# A nanobody on the sheet and loops of a fungal serine-rich protein

The nanobody covers a patch of β-strands, rich in valine and other aliphatic side chains, together with the loops that border it. This surface belongs to an extracellular serine-rich protein from leotiomyceta, and the sequence shown may be just one domain of it.

Target sequence: MKITSLLQASVAAIGLLAPSADARAHRRAHYGITIRRNVVANETTGNTLIPVVVGGPQDLFVPNLVRAAVGDVVQFQFSNGNHTVTQSEESEGCTPLQAKDPSAVHSGHIPFQDGQVEVGTFSMVVQSTEPMFLYCATGPHCQTGQVMVINPTTDAQLANYAKVSQSTEASVDGTHVAGGIVSKIALDKAAFVPAPPEEEGA

Starting nanobody: QVQLQESGGGLVQPGGSLRLSCAASGSISTIDVAGWYRQAPGKQREPVAISFSDGSTIYAEPVKGRFTISRDNAQNKVYLQMNSLKPEDTAVYYCWLHQAGSPGLSWGQGTQVTVSS

Modelled complex:
Amino acid sequence: MKITSLLQASVAAIGLLAPSADARAHRRAHYGITIRRNVVANETTGNTLIPVVVGGPQDLFVPNLVRAAVGDVVQFQFSNGNHTVTQSEESEGCTPLQAKDPSAVHSGHIPFQDGQVEVGTFSMVVQSTEPMFLYCATGPHCQTGQVMVINPTTDAQLANYAKVSQSTEASVDGTHVAGGIVSKIALDKAAFVPAPPEEEGA
Amino acid sequence: QVQLQESGGGLVQPGGSLRLSCAASGSISTIDVAGWYRQAPGKQREPVAISFSDGSTIYAEPVKGRFTISRDNAQNKVYLQMNSLKPEDTAVYYCWLHQAGSPGLSWGQGTQVTVSS
């Protein structure tokens, strides 16, 4: 009897979002329409770190749709294989926005090899609620579905972005690291469990 | 409406230390997250450190172990303690922060750090 998916660590992250909405000292006003003093003291409205796993045996972003507030940090954690986080325009799948805007997001290639005890990371602060479209530039990963959207304005945007990306013949790489912090964390702090060794290269 | 002003930059010898300060003024609410960027001449700006309200931090690998971000929430200040400075740390350093409920980040004007013998 096996637990088929142990990504329940990401479920814990979802729980963190709910409490802030409820701690709303949502009463106002009556005699205390005032901003309560203790509401200021007890409010845990701080921004959060949102983990996204990049890679694994299926070469994906997990999750591949993220809703984040300004000031949240999306921390990409690089799982099995060789992957990038690369920004594109919505209509230009698998093509780096850096070709037009040198400040656009690109992590560089960050591998994870079997037996590695540290996980490469790329941490990006969310600066606006405008949609961001991200792909992996390694090999055919973008064409085969390694894409994601942060802050989509419609539920269909991710599917449409994947379709645009699938229609491309090849991925274009980013040229330089920009838009986030490249770092590493201990494997036992990562949001994923490494895939069993498969003897597959990047 | 919040204005950020960095200070504490200057010229320092390799191996030396500086403490940058970022002071927030204006209508200030709870600071949720804060960080530092730097931009060296002729290079893209790069993030250096992030501090979350729960006390956790993220550092870029080249500065890990040498730089420490900290905050004084009572005075609405953010600091960057920079130790064991190297010539490659030469840059303009910018602070930024997010206040609870704000639609955007607030940015500072920058302070020059020059590490040279």

In the starting complex, the binder's CDR2 lays I50, F52 and I58 across target L49, V73, S123 and I181. CDR1 meets target G46, N47 and G71, while CDR3 reaches N47, V70, G71, V125 and Q127. The framework also takes part, notably along target residues 180 to 184.

All structures and outcomes here come from computation, with no experiment behind them. Each design is made from the best one so far, the parent sequence, and compared with it.

## The CDRs across the patch

The first design is V33->P + G104->R, and our calculations indicate that it strongly disfavors complex formation. In the parent, binder V33 rests against target N47 and G71, and binder G104 only grazes target V70. The variant cannot be placed reliably. Proline may distort CDR1, or arginine may crowd CDR3, but the pair does not separate these possibilities.

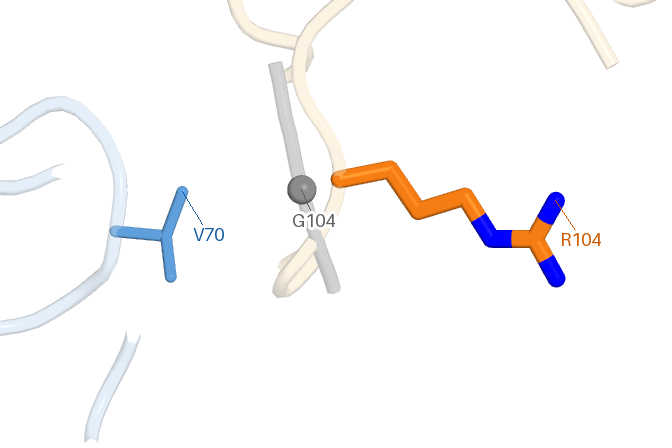
G104->R near target V70, with the variant overlaid on the parent's pose, the old residue gray, the new one orange and the target blue. Each close-up shows one of several predicted models, with close polar atoms joined by dashes; the discussion ignores those that don't recur across predictions.

All told, the I50->L + P103->L variant is predicted to bind far more weakly. Binder I50 sits on target V73 and I181, whereas P103 just brushes target V70, and no dependable pose survives their replacement. Leucine keeps position 50 hydrophobic, so the cause may be its different branching, the loss of proline's rigidity in CDR3, or both.

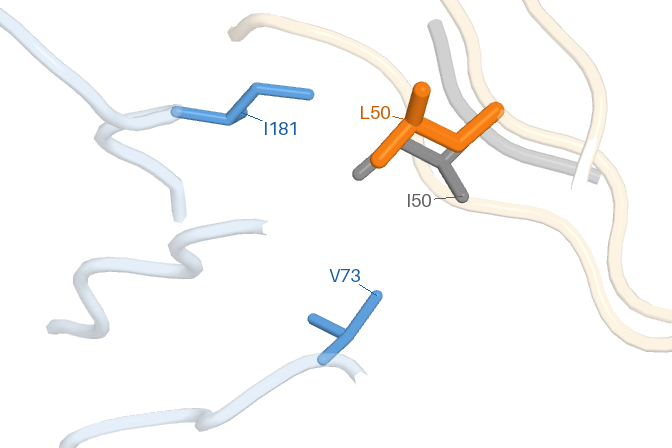
I50->L overlaid on the parent's pose, with target V73 and I181.

Per the model, binding after L105->W drops sharply. The CDR3 leucine lies against target V125 and Q127, but the tryptophan ends up on target T48 with the nanobody docked differently. The indole is probably too large for the original site.

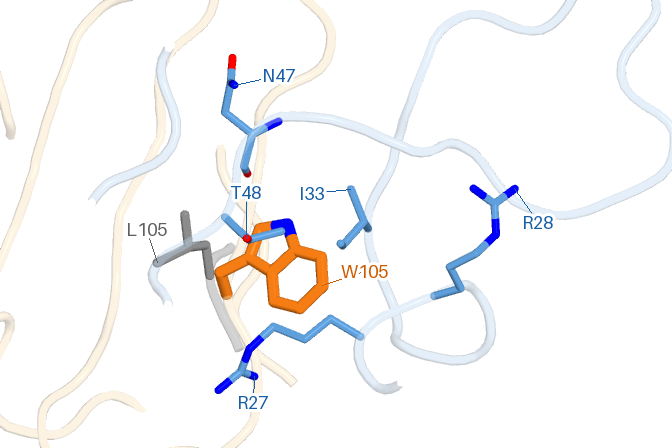
L105->W with the parent overlaid on the new pose, showing target R27, R28, I33, N47 and T48.

Scoring Y59->N + H98->I suggests much poorer binding. In the parent, the Y59 backbone hydrogen-bonds to target S183, and H98 bonds to target N47 while leaning on V70 and G71. The variant adopts another pose, in which N59 has no lasting partner and I98 meets target V73. Isoleucine cannot supply histidine's hydrogen bond, a plausible cost, though either replacement could be responsible.

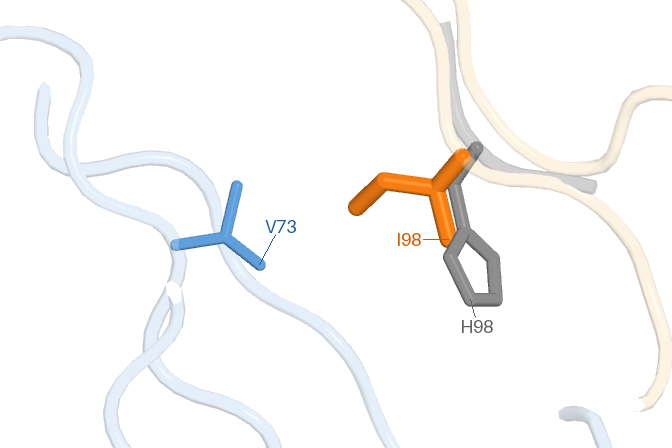
H98->I near target V73, with the parent overlaid on the new pose.

Our calculations indicate that F52->W heavily disfavors the complex. Binder F52 fits against target T48, L49 and V73, and with tryptophan there is no credible docking. Both residues are aromatic, which points to ring size or shape as the problem.

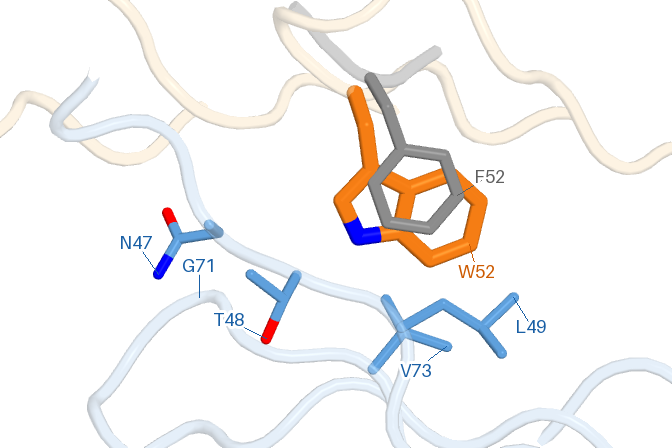
F52->W overlaid on the parent's pose, among target N47, T48, L49, G71 and V73.

## The target loops facing CDR1 and CDR3

Overall, the T30->I + D32->L variant is expected to bind more strongly, and it becomes the parent sequence. Binder position 30 has no stable contact before or after. L32 lies on target G46 and N47, as the aspartate does, while binder L105 loses its contact with target V125. Leucine may cover this uncharged stretch without the cost of stripping water from a carboxylate, but neither replacement is tested alone.

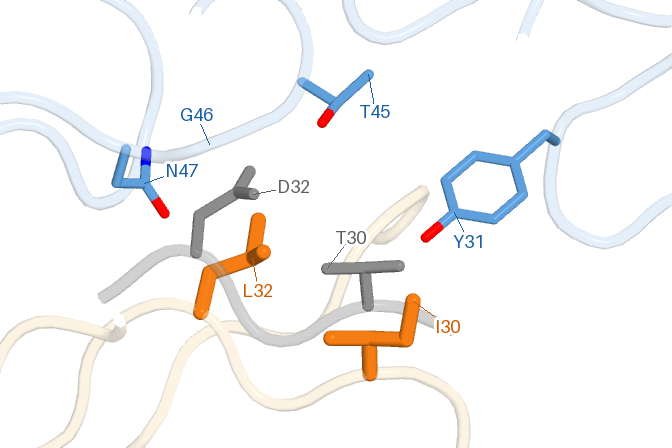
T30->I + D32->L with target Y31, T45, G46 and N47.

Modelled binding after H98->L + G104->P falls far below that of the new parent. There, binder H98 hydrogen-bonds to target N47 and the V70 backbone, and G104 skims V70. The variant finds no convincing pose. This is another poor result with an aliphatic residue at 98, consistent with a need for those bonds, although proline could also bend the loop unfavorably.

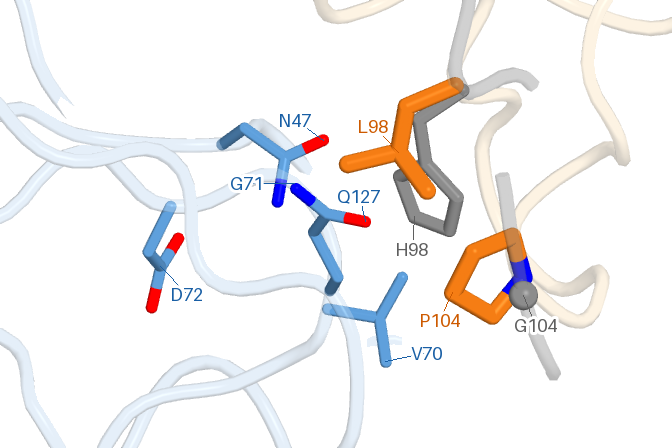
H98->L + G104->P overlaid on the parent's pose, with target N47, V70, G71, D72 and Q127.

Scoring S29->D predicts poorer binding. Neither serine nor aspartate holds a contact with the target from this CDR1 position, so the contacts leave the loss unexplained.

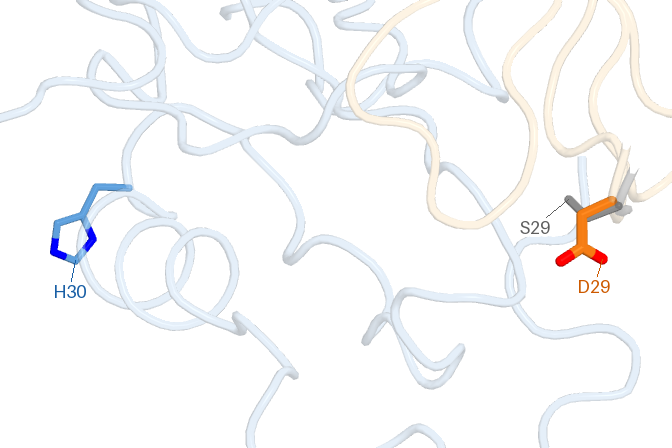
S29->D near target H30.

## CDR2 on the strands

By our calculations, F52->W + G101->V strongly disfavors complex formation. The parent's F52 covers target L49 and V73, G101 has no regular partner, and the variant cannot be docked with confidence. Because F52->W alone does similar damage in the starting sequence, the tryptophan is the likelier cause.

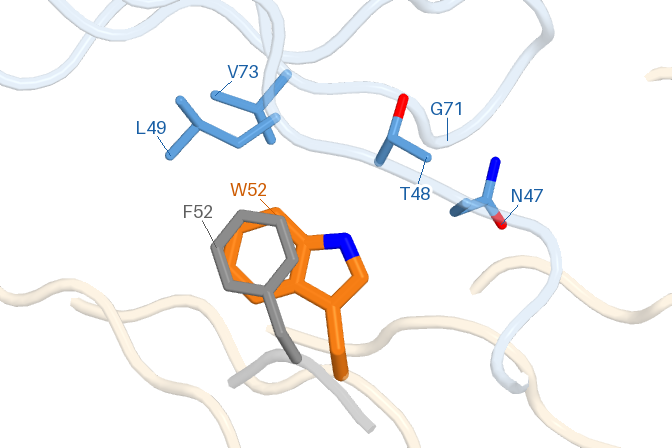
F52->W with target N47, T48, L49, G71 and V73.

The I58->K variant is predicted to bind more weakly. Binder I58 nestles against target S123 and I181. Lysine instead hydrogen-bonds to the backbone of target Q127, in a different pose. Presumably its charge suits the original site poorly, and the new arrangement does not make up for the lost packing.

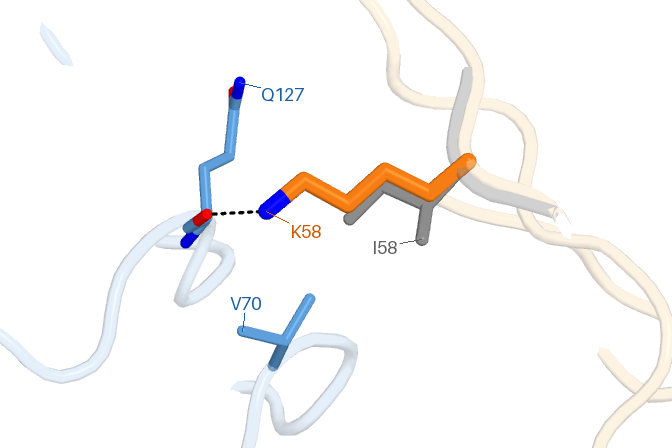
I58->K with the parent overlaid on the new pose, showing target V70 and Q127.

Per the model, binding after I58->D moves steeply downward. The packing on target S123 and I181 is again given up, this time with no reliable pose in its place. Since both charges fare badly, the site appears to prefer a nonpolar residue, and aspartate lacks even lysine's long aliphatic stem.

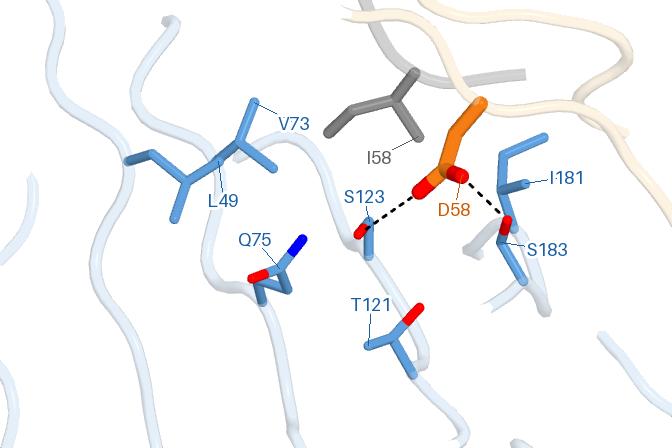
I58->D among target L49, V73, Q75, T121, S123, I181 and S183.

## Binder position 33 in CDR1

Scoring V33->F + Q99->E suggests far poorer binding. Where valine touches target N47 and G71, phenylalanine lies on V73, S123, V125 and I181, ground that CDR2 occupies in the parent. The nanobody shifts, I50 leaves target V73 and V125, and Y59 loses its backbone bond to target S183. Binder position 99 has no persistent contact either way, so the bulky ring is the natural suspect, though its effect is not isolated.

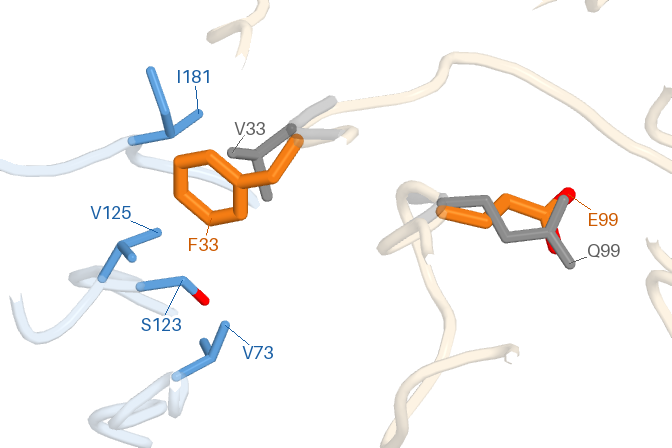
V33->F + Q99->E with the parent overlaid on the new pose, showing target V73, S123, V125 and I181.

Our calculations indicate that V33->T favors complex formation, and it is carried into the parent sequence. Threonine keeps valine's packing against target N47 and adds hydrogen bonds to N47 and the backbone of G71. It has nearly the same shape, with a hydroxyl in place of a methyl, so it probably satisfies these polar groups without disturbing the fit.

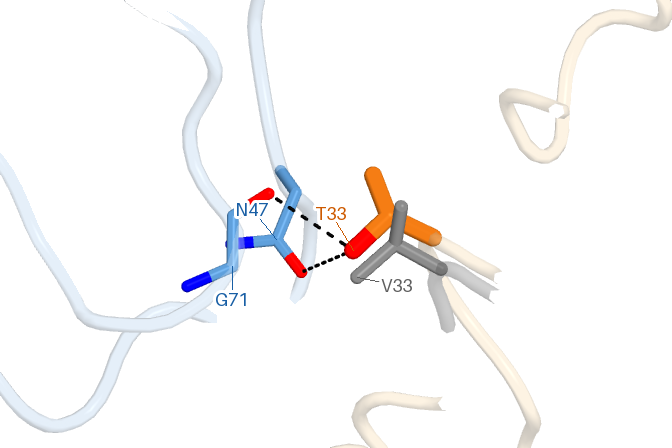
V33->T with target N47 and G71.

## Along CDR1 and the end of CDR2

All told, the I28->F + Y59->H variant is predicted to bind about as well as the parent, which is retained. Binder position 28 remains without a steady partner, and H59 preserves the bond to target S183. That bond comes from the binder's backbone, so it need not depend on tyrosine. Its loss in the earlier Y59->N design may reflect the accompanying H98->I.

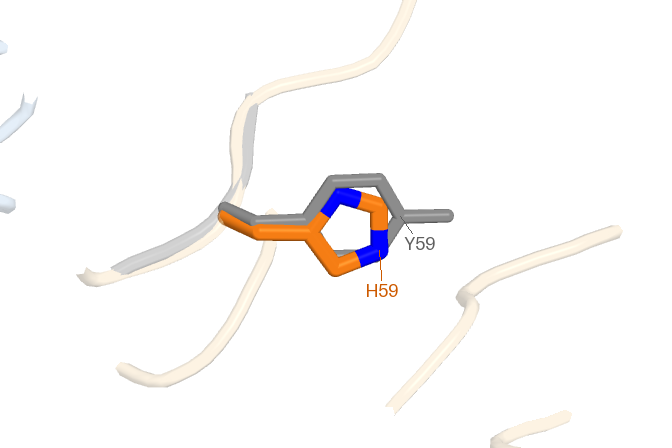
Y59->H, with no target residue near enough to draw.

In the model, binding after L32->E + I58->K declines severely. The parent's L32 covers target G46 and N47, its I58 covers S123 and I181, and charging both leaves no trustworthy pose. I58->K alone costs less, hinting that glutamate adds to the damage, although that comparison involves an earlier parent.

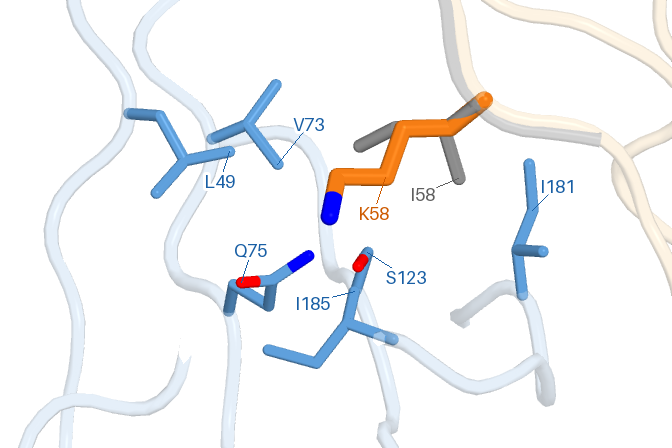
I58->K overlaid on the parent's pose, with target L49, V73, Q75, S123, I181 and I185.

## CDR3 at the rim

Scoring S27->A + G101->R suggests essentially unchanged binding, and the pair is not kept. Binder position 27 makes no sustained contact in either form. R101 gains a salt bridge to target E43, where glycine has no partner. A bridge at the rim may only just repay the cost of desolvating and ordering its side chains.

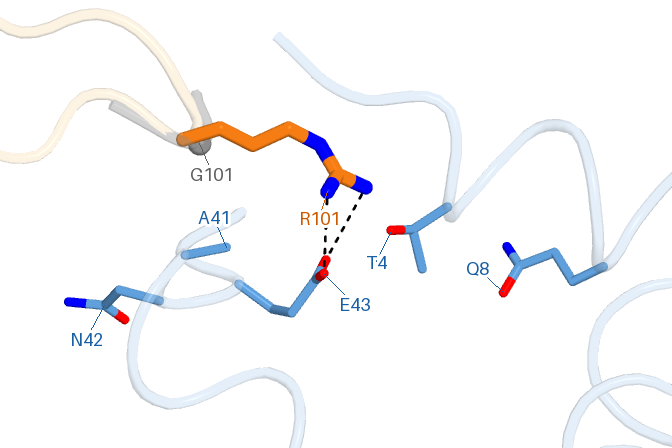
G101->R with target T4, Q8, A41, N42 and E43.

Our calculations find G104->L roughly neutral toward complex formation, so the parent stands. Glycine grazes target V70, leucine grazes both V70 and Q127, and binder Y37 gains a hydrogen bond to Q127. There seems to be room for leucine here, but the added contacts bring no clear benefit.

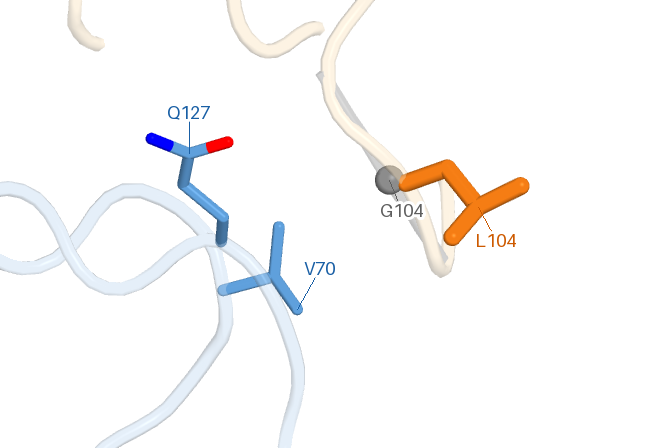
G104->L beside target V70 and Q127.

The P103->A variant is expected to bind much like the parent and is not adopted. Both residues make only glancing contact with target V70. The proline therefore looks dispensable, which turns suspicion in the earlier I50->L + P103->L design toward position 50, without excluding a penalty for leucine at 103.

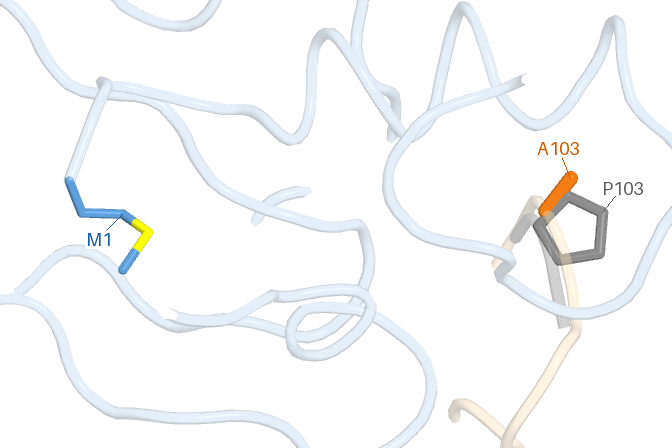
P103->A with target M1.

## The interface as a whole

The best design carries T30->I + D32->L + V33->T. It is predicted to bind far better than the starting nanobody, and its interface is modelled with confidence.

Final sequence: QVQLQESGGGLVQPGGSLRLSCAASGSISIILTAGWYRQAPGKQREPVAISFSDGSTIYAEPVKGRFTISRDNAQNKVYLQMNSLKPEDTAVYYCWLHQAGSPGLSWGQGTQVTVSS

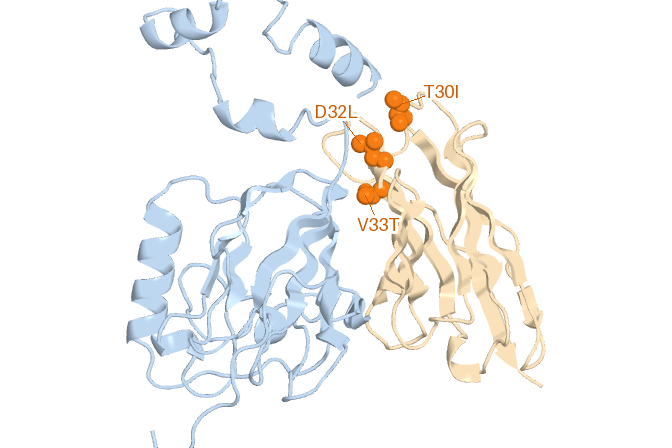
The final complex, with the target pale blue, the binder pale orange and the side chains that differ from the start as orange spheres.

The predictions favor a closely fitted hydrophobic center, with binder I50, F52, I58 and W96 over target L49, V73, S123, V125 and I181. Phenylalanine is preferred to tryptophan at 52, and isoleucine to either charge at 58. Binder Y59, E61 and K64 add hydrogen bonds around target S183, though W96, E61 and K64 are never varied.

At the target loops bearing N47, V70 and G71, the predictions favor compact hydrogen-bonding side chains: threonine at binder position 33 and, less directly established, histidine at 98. Leucine at 32 is favored together with isoleucine at 30. Binder positions 27, 28, 101, 103 and 104 each tolerate some replacement without gain. The changes to avoid, on these predictions, are tryptophan at 52 or 105, charge at 58 and aspartate at 29, and probably also an acid at 32, a ring at 33 or an aliphatic residue at 98.